# A nanobody against a Sulfurimonas thioredoxin family protein

The target is a thioredoxin family protein from unclassified Sulfurimonas.

Target sequence: MNKLLWLLLPLLADAVDWRSWEQGKAEAHESGRNILAALVRDDCHYCHDMEQAVFNDGAMSRWVEGCFVPVKINLSKRDVPFKARVPMTPTFVILQPDGSIIKTVPGSWNREDFTALTASACTKE

Starting nanobody, numbered sequentially along the chain: EVQLLESGGGLVQPGGSLRLSCAASGRTLSSYSVAWFRQAPGKERELVSEIDLDGYIYYADSVKGRFTISRDNSKNTLYLQMNSLKPEDTAVYYCNAIRVSGGRMYNYWGQGTLVTVSS

Backbone model:
Amino acid sequence: MNKLLWLLLPLLADAVDWRSWEQGKAEAHESGRNILAALVRDDCHYCHDMEQAVFNDGAMSRWVEGCFVPVKINLSKRDVPFKARVPMTPTFVILQPDGSIIKTVPGSWNREDFTALTASACTKE
Amino acid sequence: EVQLLESGGGLVQPGGSLRLSCAASGRTLSSYSVAWFRQAPGKERELVSEIDLDGYIYYADSVKGRFTISRDNSKNTLYLQMNSLKPEDTAVYYCNAIRVSGGRMYNYWGQGTLVTVSS
């Protein structure tokens, strides 16, 4: 009983664990989950606001981790590593494990709208 | 709905220059992410340059230092100044605009203008 309770505490982490692009591709191949690539910049206040309101929420982070391999790509530090239009930051690109793009979701969103815009690309069984 | 019309393509010798124009109608380009793409025969369409909604400008490595993208909002026109042209710049050049609404991207394309760089 107590050991199972302690194991459950780490599974209730309060934030998304963002992978690098290289780590995320490898994990996506192994797990079969789609990649959720967050394209951001250092000077993007909407990116920071969304991090606090959406990706630092515990229930939301568990949902994201269950559906996707979450990847953060900072465009202040590197170019987009795949062929996609990025009309603004943040922009979210969902890719299959083979790197093909399923969906692009530009903009900053609350938890409910982000879930609604991305749920169709969740491959969780 | 925005409509896009490219002009300024033609035949030019290596080392020459051309200026492409993309006139927009229906809506103002100031609310769009705007770009130039090109497609050479037998190749996939590739991004050449972009001005995004935040004002950031991108250039493909193959054109950096030779091409300049600009926008004149008073004329609702996007430009591509192409200098030091090379045979590998030969392509149909397309104007592209993206409007973002409701978490979706709406792409609008011009018909293209042919640029041929040959001696």

All structures and outcomes here are computed predictions, untested by experiment.

## CDR2 and its neighbors

Q: The binder's Asp52 (CDR2) rests on target Pro87, and its Ile98 (CDR3) on target Arg85 and Pro87. What do Asp52 to Met and Ile98 to Val do?

A: They are predicted to strengthen binding, so this design becomes the reference, the best so far, on which the next step builds. Met52 touches target Pro87, Met88 and Thr89, while Val98 keeps isoleucine's partners. Methionine plausibly suits this largely nonpolar patch better than a charge does.

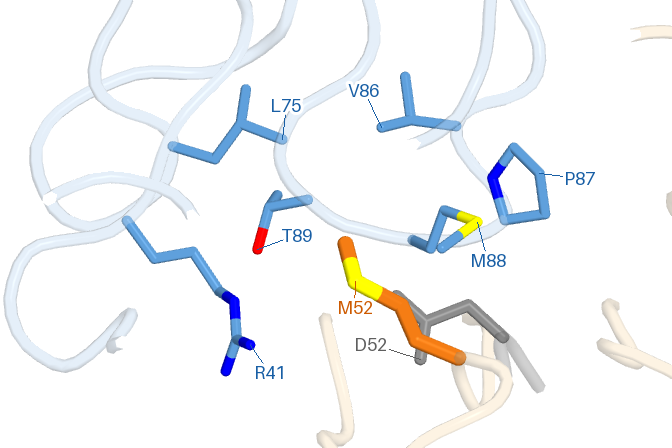
Asp52 to Met near target Pro87, Met88 and Thr89, with the old side chain gray, the new one orange and target residues blue. The close-ups each come from a single predicted structure, whose polar contacts are dashed; the description keeps to bonds found in a majority of the models.

Q: In CDR2, Asp54 forms a salt bridge with target Arg41, and Tyr58 hydrogen-bonds to target Asp79. What about Asp54 to Glu with Tyr58 to Arg?

A: The design is predicted to bind better and becomes the reference. Glu54 touches target Met88 and hydrogen-bonds to Thr89, while Arg58 forms a salt bridge with target Asp79 and touches Val80. Longer reach and complementary charge may both contribute.

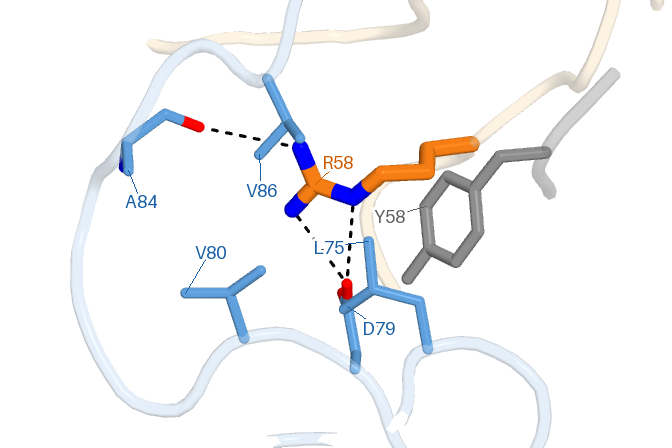
Tyr58 to Arg near target Asp79 and Val80.

Q: Glu50 in CDR2 forms a salt bridge with target Arg85 and hydrogen-bonds to the backbone of Val86. How does Glu50 to Tyr fare?

A: It is predicted to weaken binding greatly. No reliable binding arrangement emerges, probably because the bulky, neutral ring cannot replace glutamate's charge pairing.

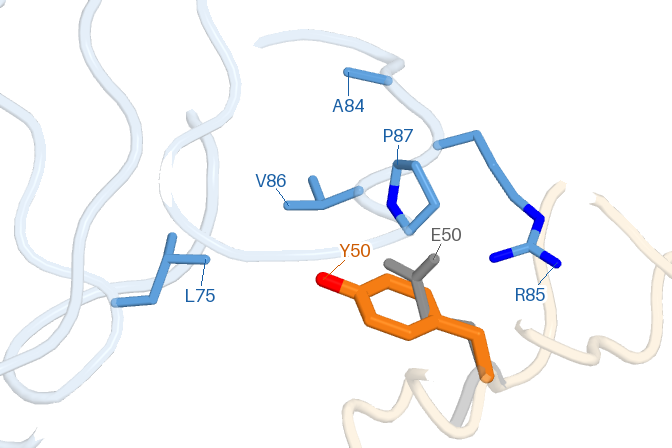
Glu50 to Tyr, overlaid on the earlier design's pose, near target Arg85 and Val86.

## CDR3 and CDR2 along the target's Pro87 loop

Q: In CDR3, Val98 touches target Arg85 and Pro87, and Val100 touches target Pro87, Met88 and Pro106. What follows from Val98 to Gln and Val100 to Met?

A: This variant is predicted to bind far worse. Gln98 keeps only target Arg85, and Met100 lies against target Pro106 and Trp109. Both leave Pro87, suggesting that nonpolar cover of that ring matters.

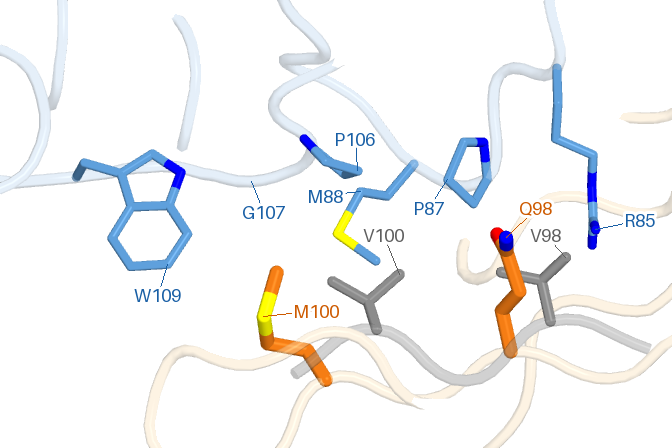
Val98 to Gln and Val100 to Met near target Arg85, Pro87, Pro106 and Trp109.

Q: The binder's Glu54 engages target Met88 and Thr89, and its Arg58 engages target Asp79 and Val80. What happens with Glu54 to Tyr and Arg58 to Thr?

A: Together they are predicted to weaken binding sharply. Tyr54 touches target Tyr46 and Met88 but lacks the hydrogen bonds to Thr89, and Thr58 has no lasting partner. The new packing apparently cannot repay the lost polar interactions.

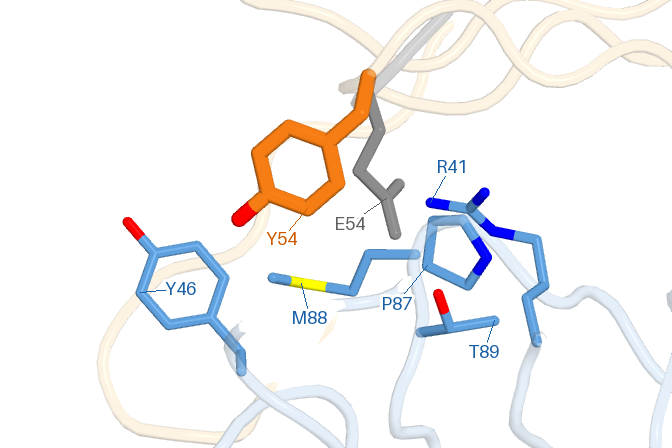
Glu54 to Tyr near target Tyr46, Met88 and Thr89.

Q: The binder's Val98 sits against target Arg85 and Pro87. What does Val98 to Ile, restoring the starting residue, do alone?

A: The reversal is predicted to bind worse. Isoleucine touches the same residues, so the contacts do not explain why. This step does isolate a preference for valine in the current reference.

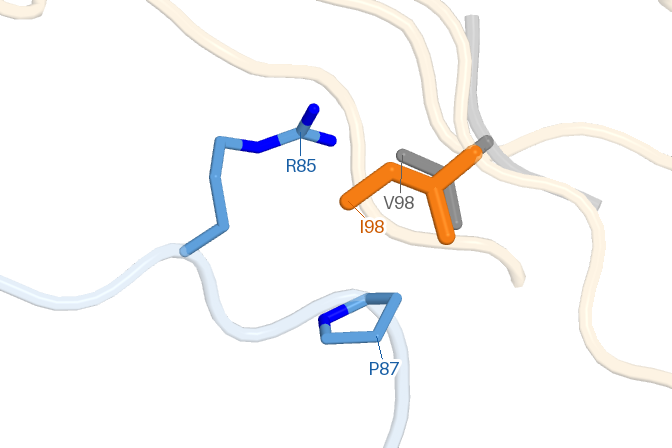
Val98 to Ile beside target Arg85 and Pro87.

Q: In CDR3, Asn96 hydrogen-bonds to target Arg85, while Gly103 only grazes the target around Pro106, Trp109 and Leu117. What about Asn96 to His with Gly103 to Thr?

A: The pair is predicted to weaken binding greatly. His96 still hydrogen-bonds to Arg85, and Thr103 settles against Trp109 and Leu117, so the contacts offer no clear explanation. Crowding by histidine or loss of glycine's flexibility could be responsible.

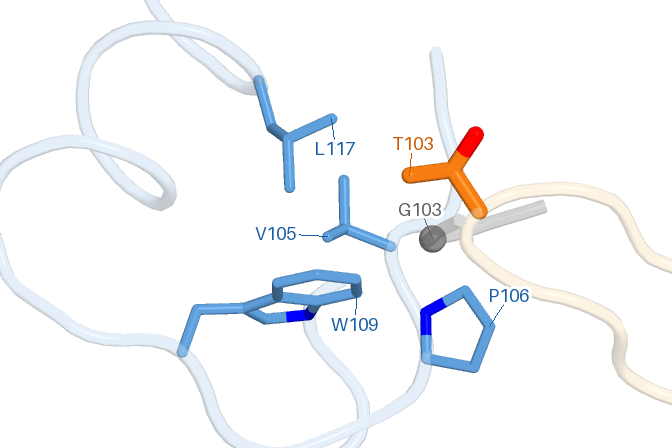
Gly103 to Thr near target Trp109 and Leu117.

## The flanks of CDR2

Q: The binder's Glu50 holds target Arg85 and Val86, and its Tyr56 leans on target Arg41. How do Glu50 to Met and Tyr56 to Asp fare?

A: The design is predicted to bind far worse and cannot be placed reliably on the target. Methionine has roughly glutamate's length without its charge, a likely cost, though losing the tyrosine ring may also matter.

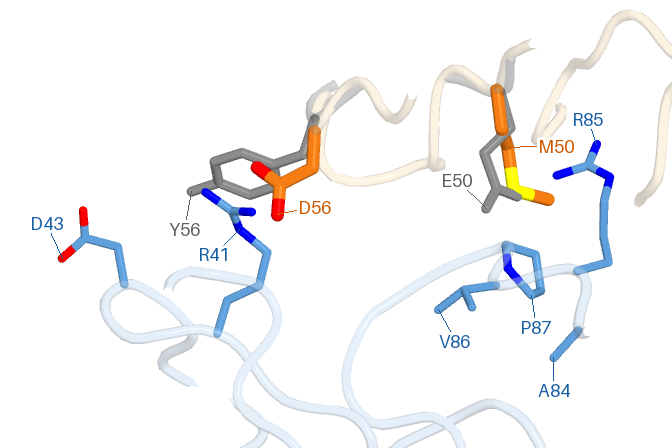
Glu50 to Met and Tyr56 to Asp, overlaid on the earlier design's pose, near target Arg41, Asp43 and Arg85.

Q: While binder Glu50 pairs with target Arg85, Gly102 in CDR3 just brushes target Trp109 and Leu117. What comes of Glu50 to Leu and Gly102 to Asp?

A: These mutations are predicted to weaken binding severely. Neither new residue makes a steady contact, the binder shifts, and its Ser33 and Ala35 lose hold of Arg85. Tyrosine, methionine and leucine all remove the negative charge at position 50, which suggests a shared cause.

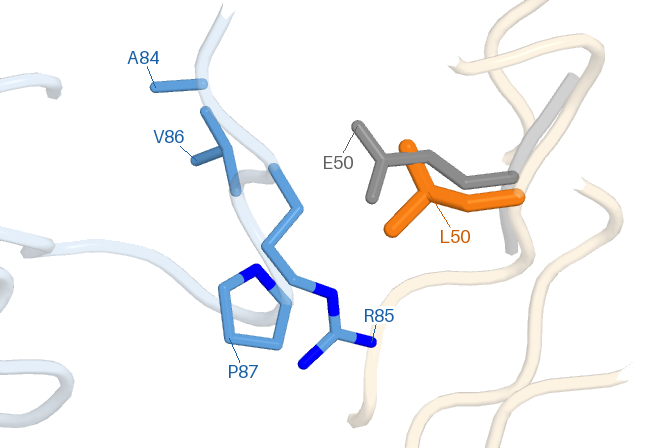
Glu50 to Leu near target Arg85 and Val86.

Q: Tyr59 in CDR2 makes only glancing contact with target Asp79. What does Tyr59 to Leu do?

A: Predicted binding is essentially unchanged, and the reference keeps Tyr59. Leucine is similarly peripheral, which may explain the tolerance. A close approach of like charges, binder Asp61 and target Asp79, disappears without evident benefit.

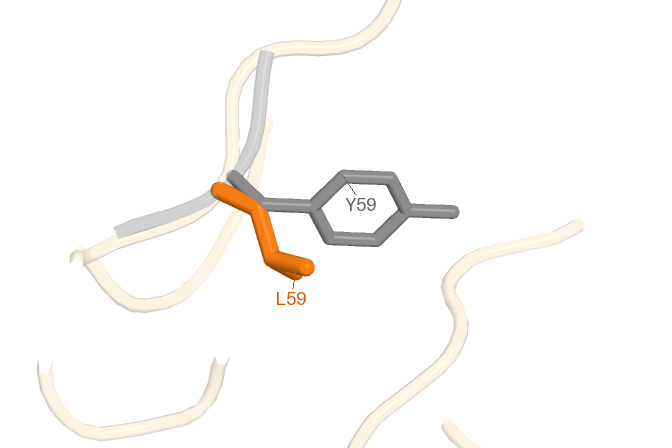
Tyr59 to Leu, with no target residue near enough to be drawn.

## CDR3 at target Pro106, CDR1 at target Arg85

Q: The binder's Val100 lies against target Pro87, Met88 and Pro106. How does Val100 to Leu fare?

A: It is predicted to strengthen binding and joins the reference. Leu100 keeps the same partners, and binder Met52 regains a contact with target Thr89. The slightly longer side chain probably fills this hydrophobic patch more fully.

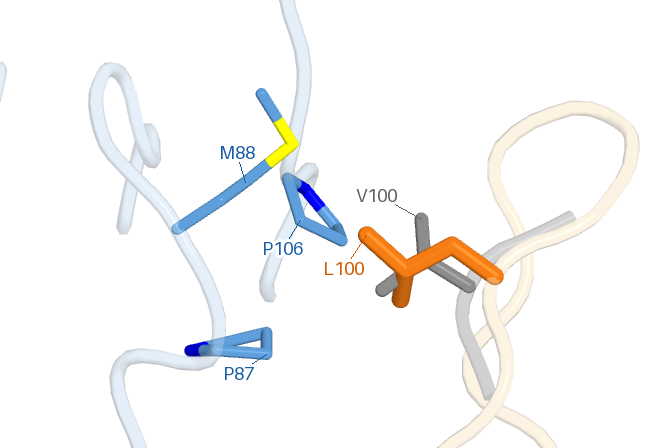
Val100 to Leu beside target Pro87, Met88 and Pro106.

Q: Ala35 in CDR1 touches target Arg85, and binder Leu100 covers target Pro87, Met88 and Pro106. What about Ala35 to Glu with Leu100 to Met?

A: The result is predicted to bind worse. Met100 retains leucine's partners. Glu35 gains a salt bridge with Arg85, but binder Glu50 loses its own, and binder Ser33 loses its hydrogen bonds to that arginine. The added acid may compete with an existing network.

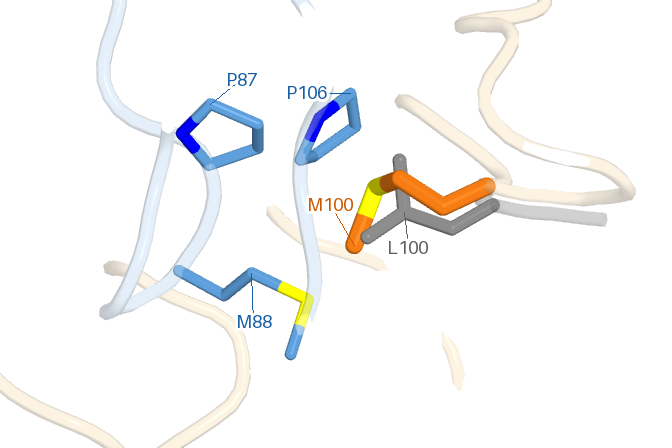
Leu100 to Met beside target Pro87, Met88 and Pro106.

Q: Ser33 in CDR1 hydrogen-bonds to target Arg85 and touches Pro87, while binder Tyr56 touches target Arg41 and hydrogen-bonds to the backbone of Leu75. What do Ser33 to Asn and Tyr56 to Val do?

A: They are predicted to weaken binding greatly, leaving no dependable model of the complex. Asparagine may be too large for serine's place, and valine lacks tyrosine's reach and hydroxyl.

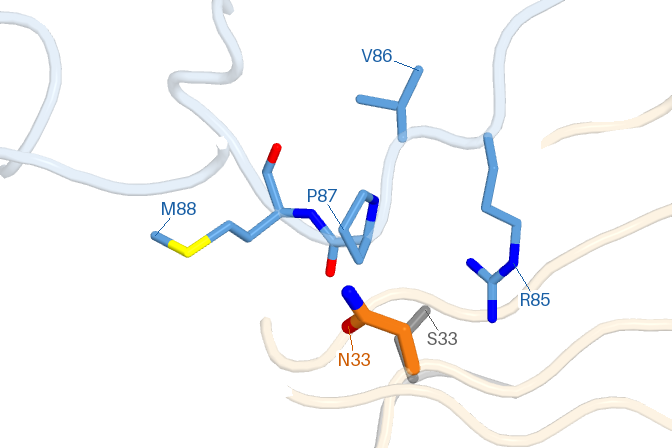
Ser33 to Asn, overlaid on the earlier design's pose, near target Arg85 and Pro87.

## Around target Arg41, Met88 and Arg85

Q: The binder's Met52 runs along target Val86 through Thr89, and its Tyr56 meets target Arg41 and Leu75. What follows from Met52 to Ile and Tyr56 to Ile?

A: This design is predicted to bind far worse, and its placement is uncertain. Branched isoleucine may follow the target loop less well than flexible methionine, but removing Tyr56 could equally be the cause.

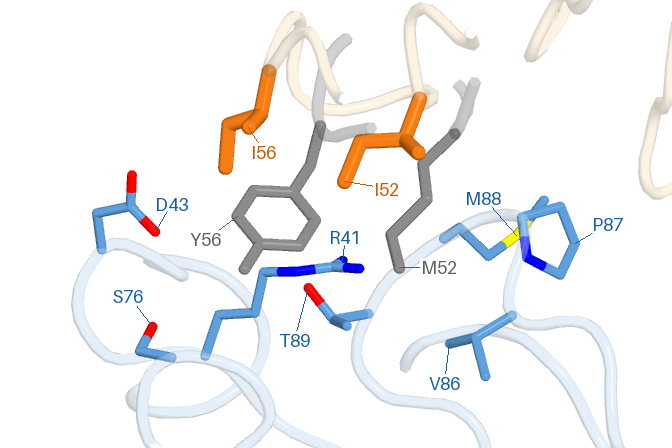
Met52 to Ile and Tyr56 to Ile near target Arg41, Pro87 and Met88.

Q: The binder's Glu54 now pairs with target Arg41 while hydrogen-bonding to Thr89, and its Leu100 touches target Pro87, Met88 and Pro106. What happens with Glu54 to Trp and Leu100 to Tyr?

A: The combination is predicted to weaken binding sharply, with no convincing bound arrangement. Tryptophan removes the charge, and either large ring might crowd the area around Met88.

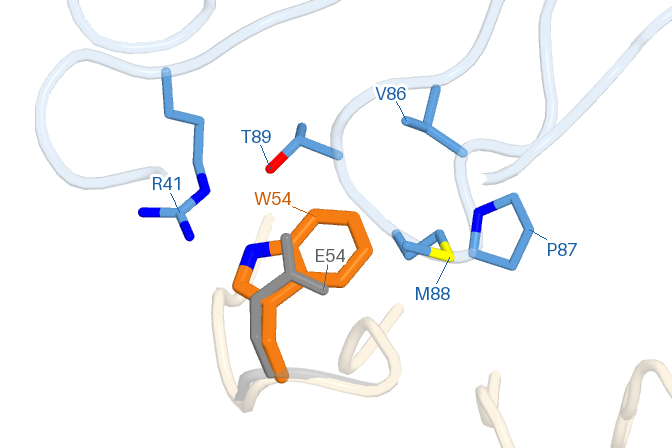
Glu54 to Trp, overlaid on the earlier design's pose, near target Arg41, Met88 and Thr89.

Q: The binder's Ala35 rests against target Arg85. How does Ala35 to Leu fare?

A: The variant is predicted to bind far worse and finds no reliable position. Since glutamate here also accompanies a disturbed Arg85 network, the site probably has room only for a small side chain.

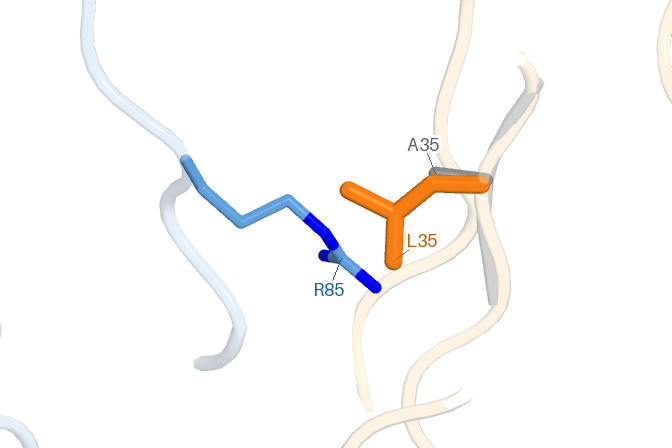
Ala35 to Leu, overlaid on the earlier design's pose, beside target Arg85.

## The interface as a whole

The best design carries Asp52 to Met, Asp54 to Glu, Tyr58 to Arg, Ile98 to Val and Val100 to Leu. It is predicted to bind far better than the starting nanobody, with a confidently modelled interface.

Final sequence: EVQLLESGGGLVQPGGSLRLSCAASGRTLSSYSVAWFRQAPGKERELVSEIMLEGYIRYADSVKGRFTISRDNSKNTLYLQMNSLKPEDTAVYYCNAVRLSGGRMYNYWGQGTLVTVSS

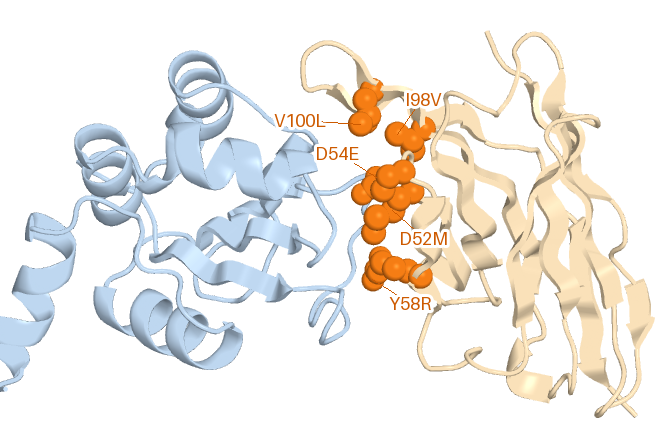
The final complex, with the target pale blue, the binder pale orange and side chains that differ from the start as orange spheres.

The predictions favor a binder that closely fits the target loop from Arg85 to Thr89. Around target Arg85, they favor an acid at binder position 50, compact hydrogen-bonding residues at Ser33 and Asn96, and a small Ala35, with framework Phe37 packing alongside.

Target Pro87, Met88 and Pro106 appear to want moderately sized nonpolar partners: the binder's Met52, Val98, Leu100 and Met105, supported by a backbone hydrogen bond from Leu53. Size matters finely, since single mutations favor valine over isoleucine at 98 but leucine over valine at 100.

Nearby, the favored design matches charges, with binder Glu54 at target Arg41 and binder Arg58 at target Asp79, and it keeps its Tyr56. The evidence for these positions comes only from paired mutations.

The predictions argue against removing the charge at binder position 50, enlarging position 35 or adding a rival acid beside target Arg85. More tentatively, they disfavor a polar residue at binder position 98 and large aromatic rings at 54 and 100.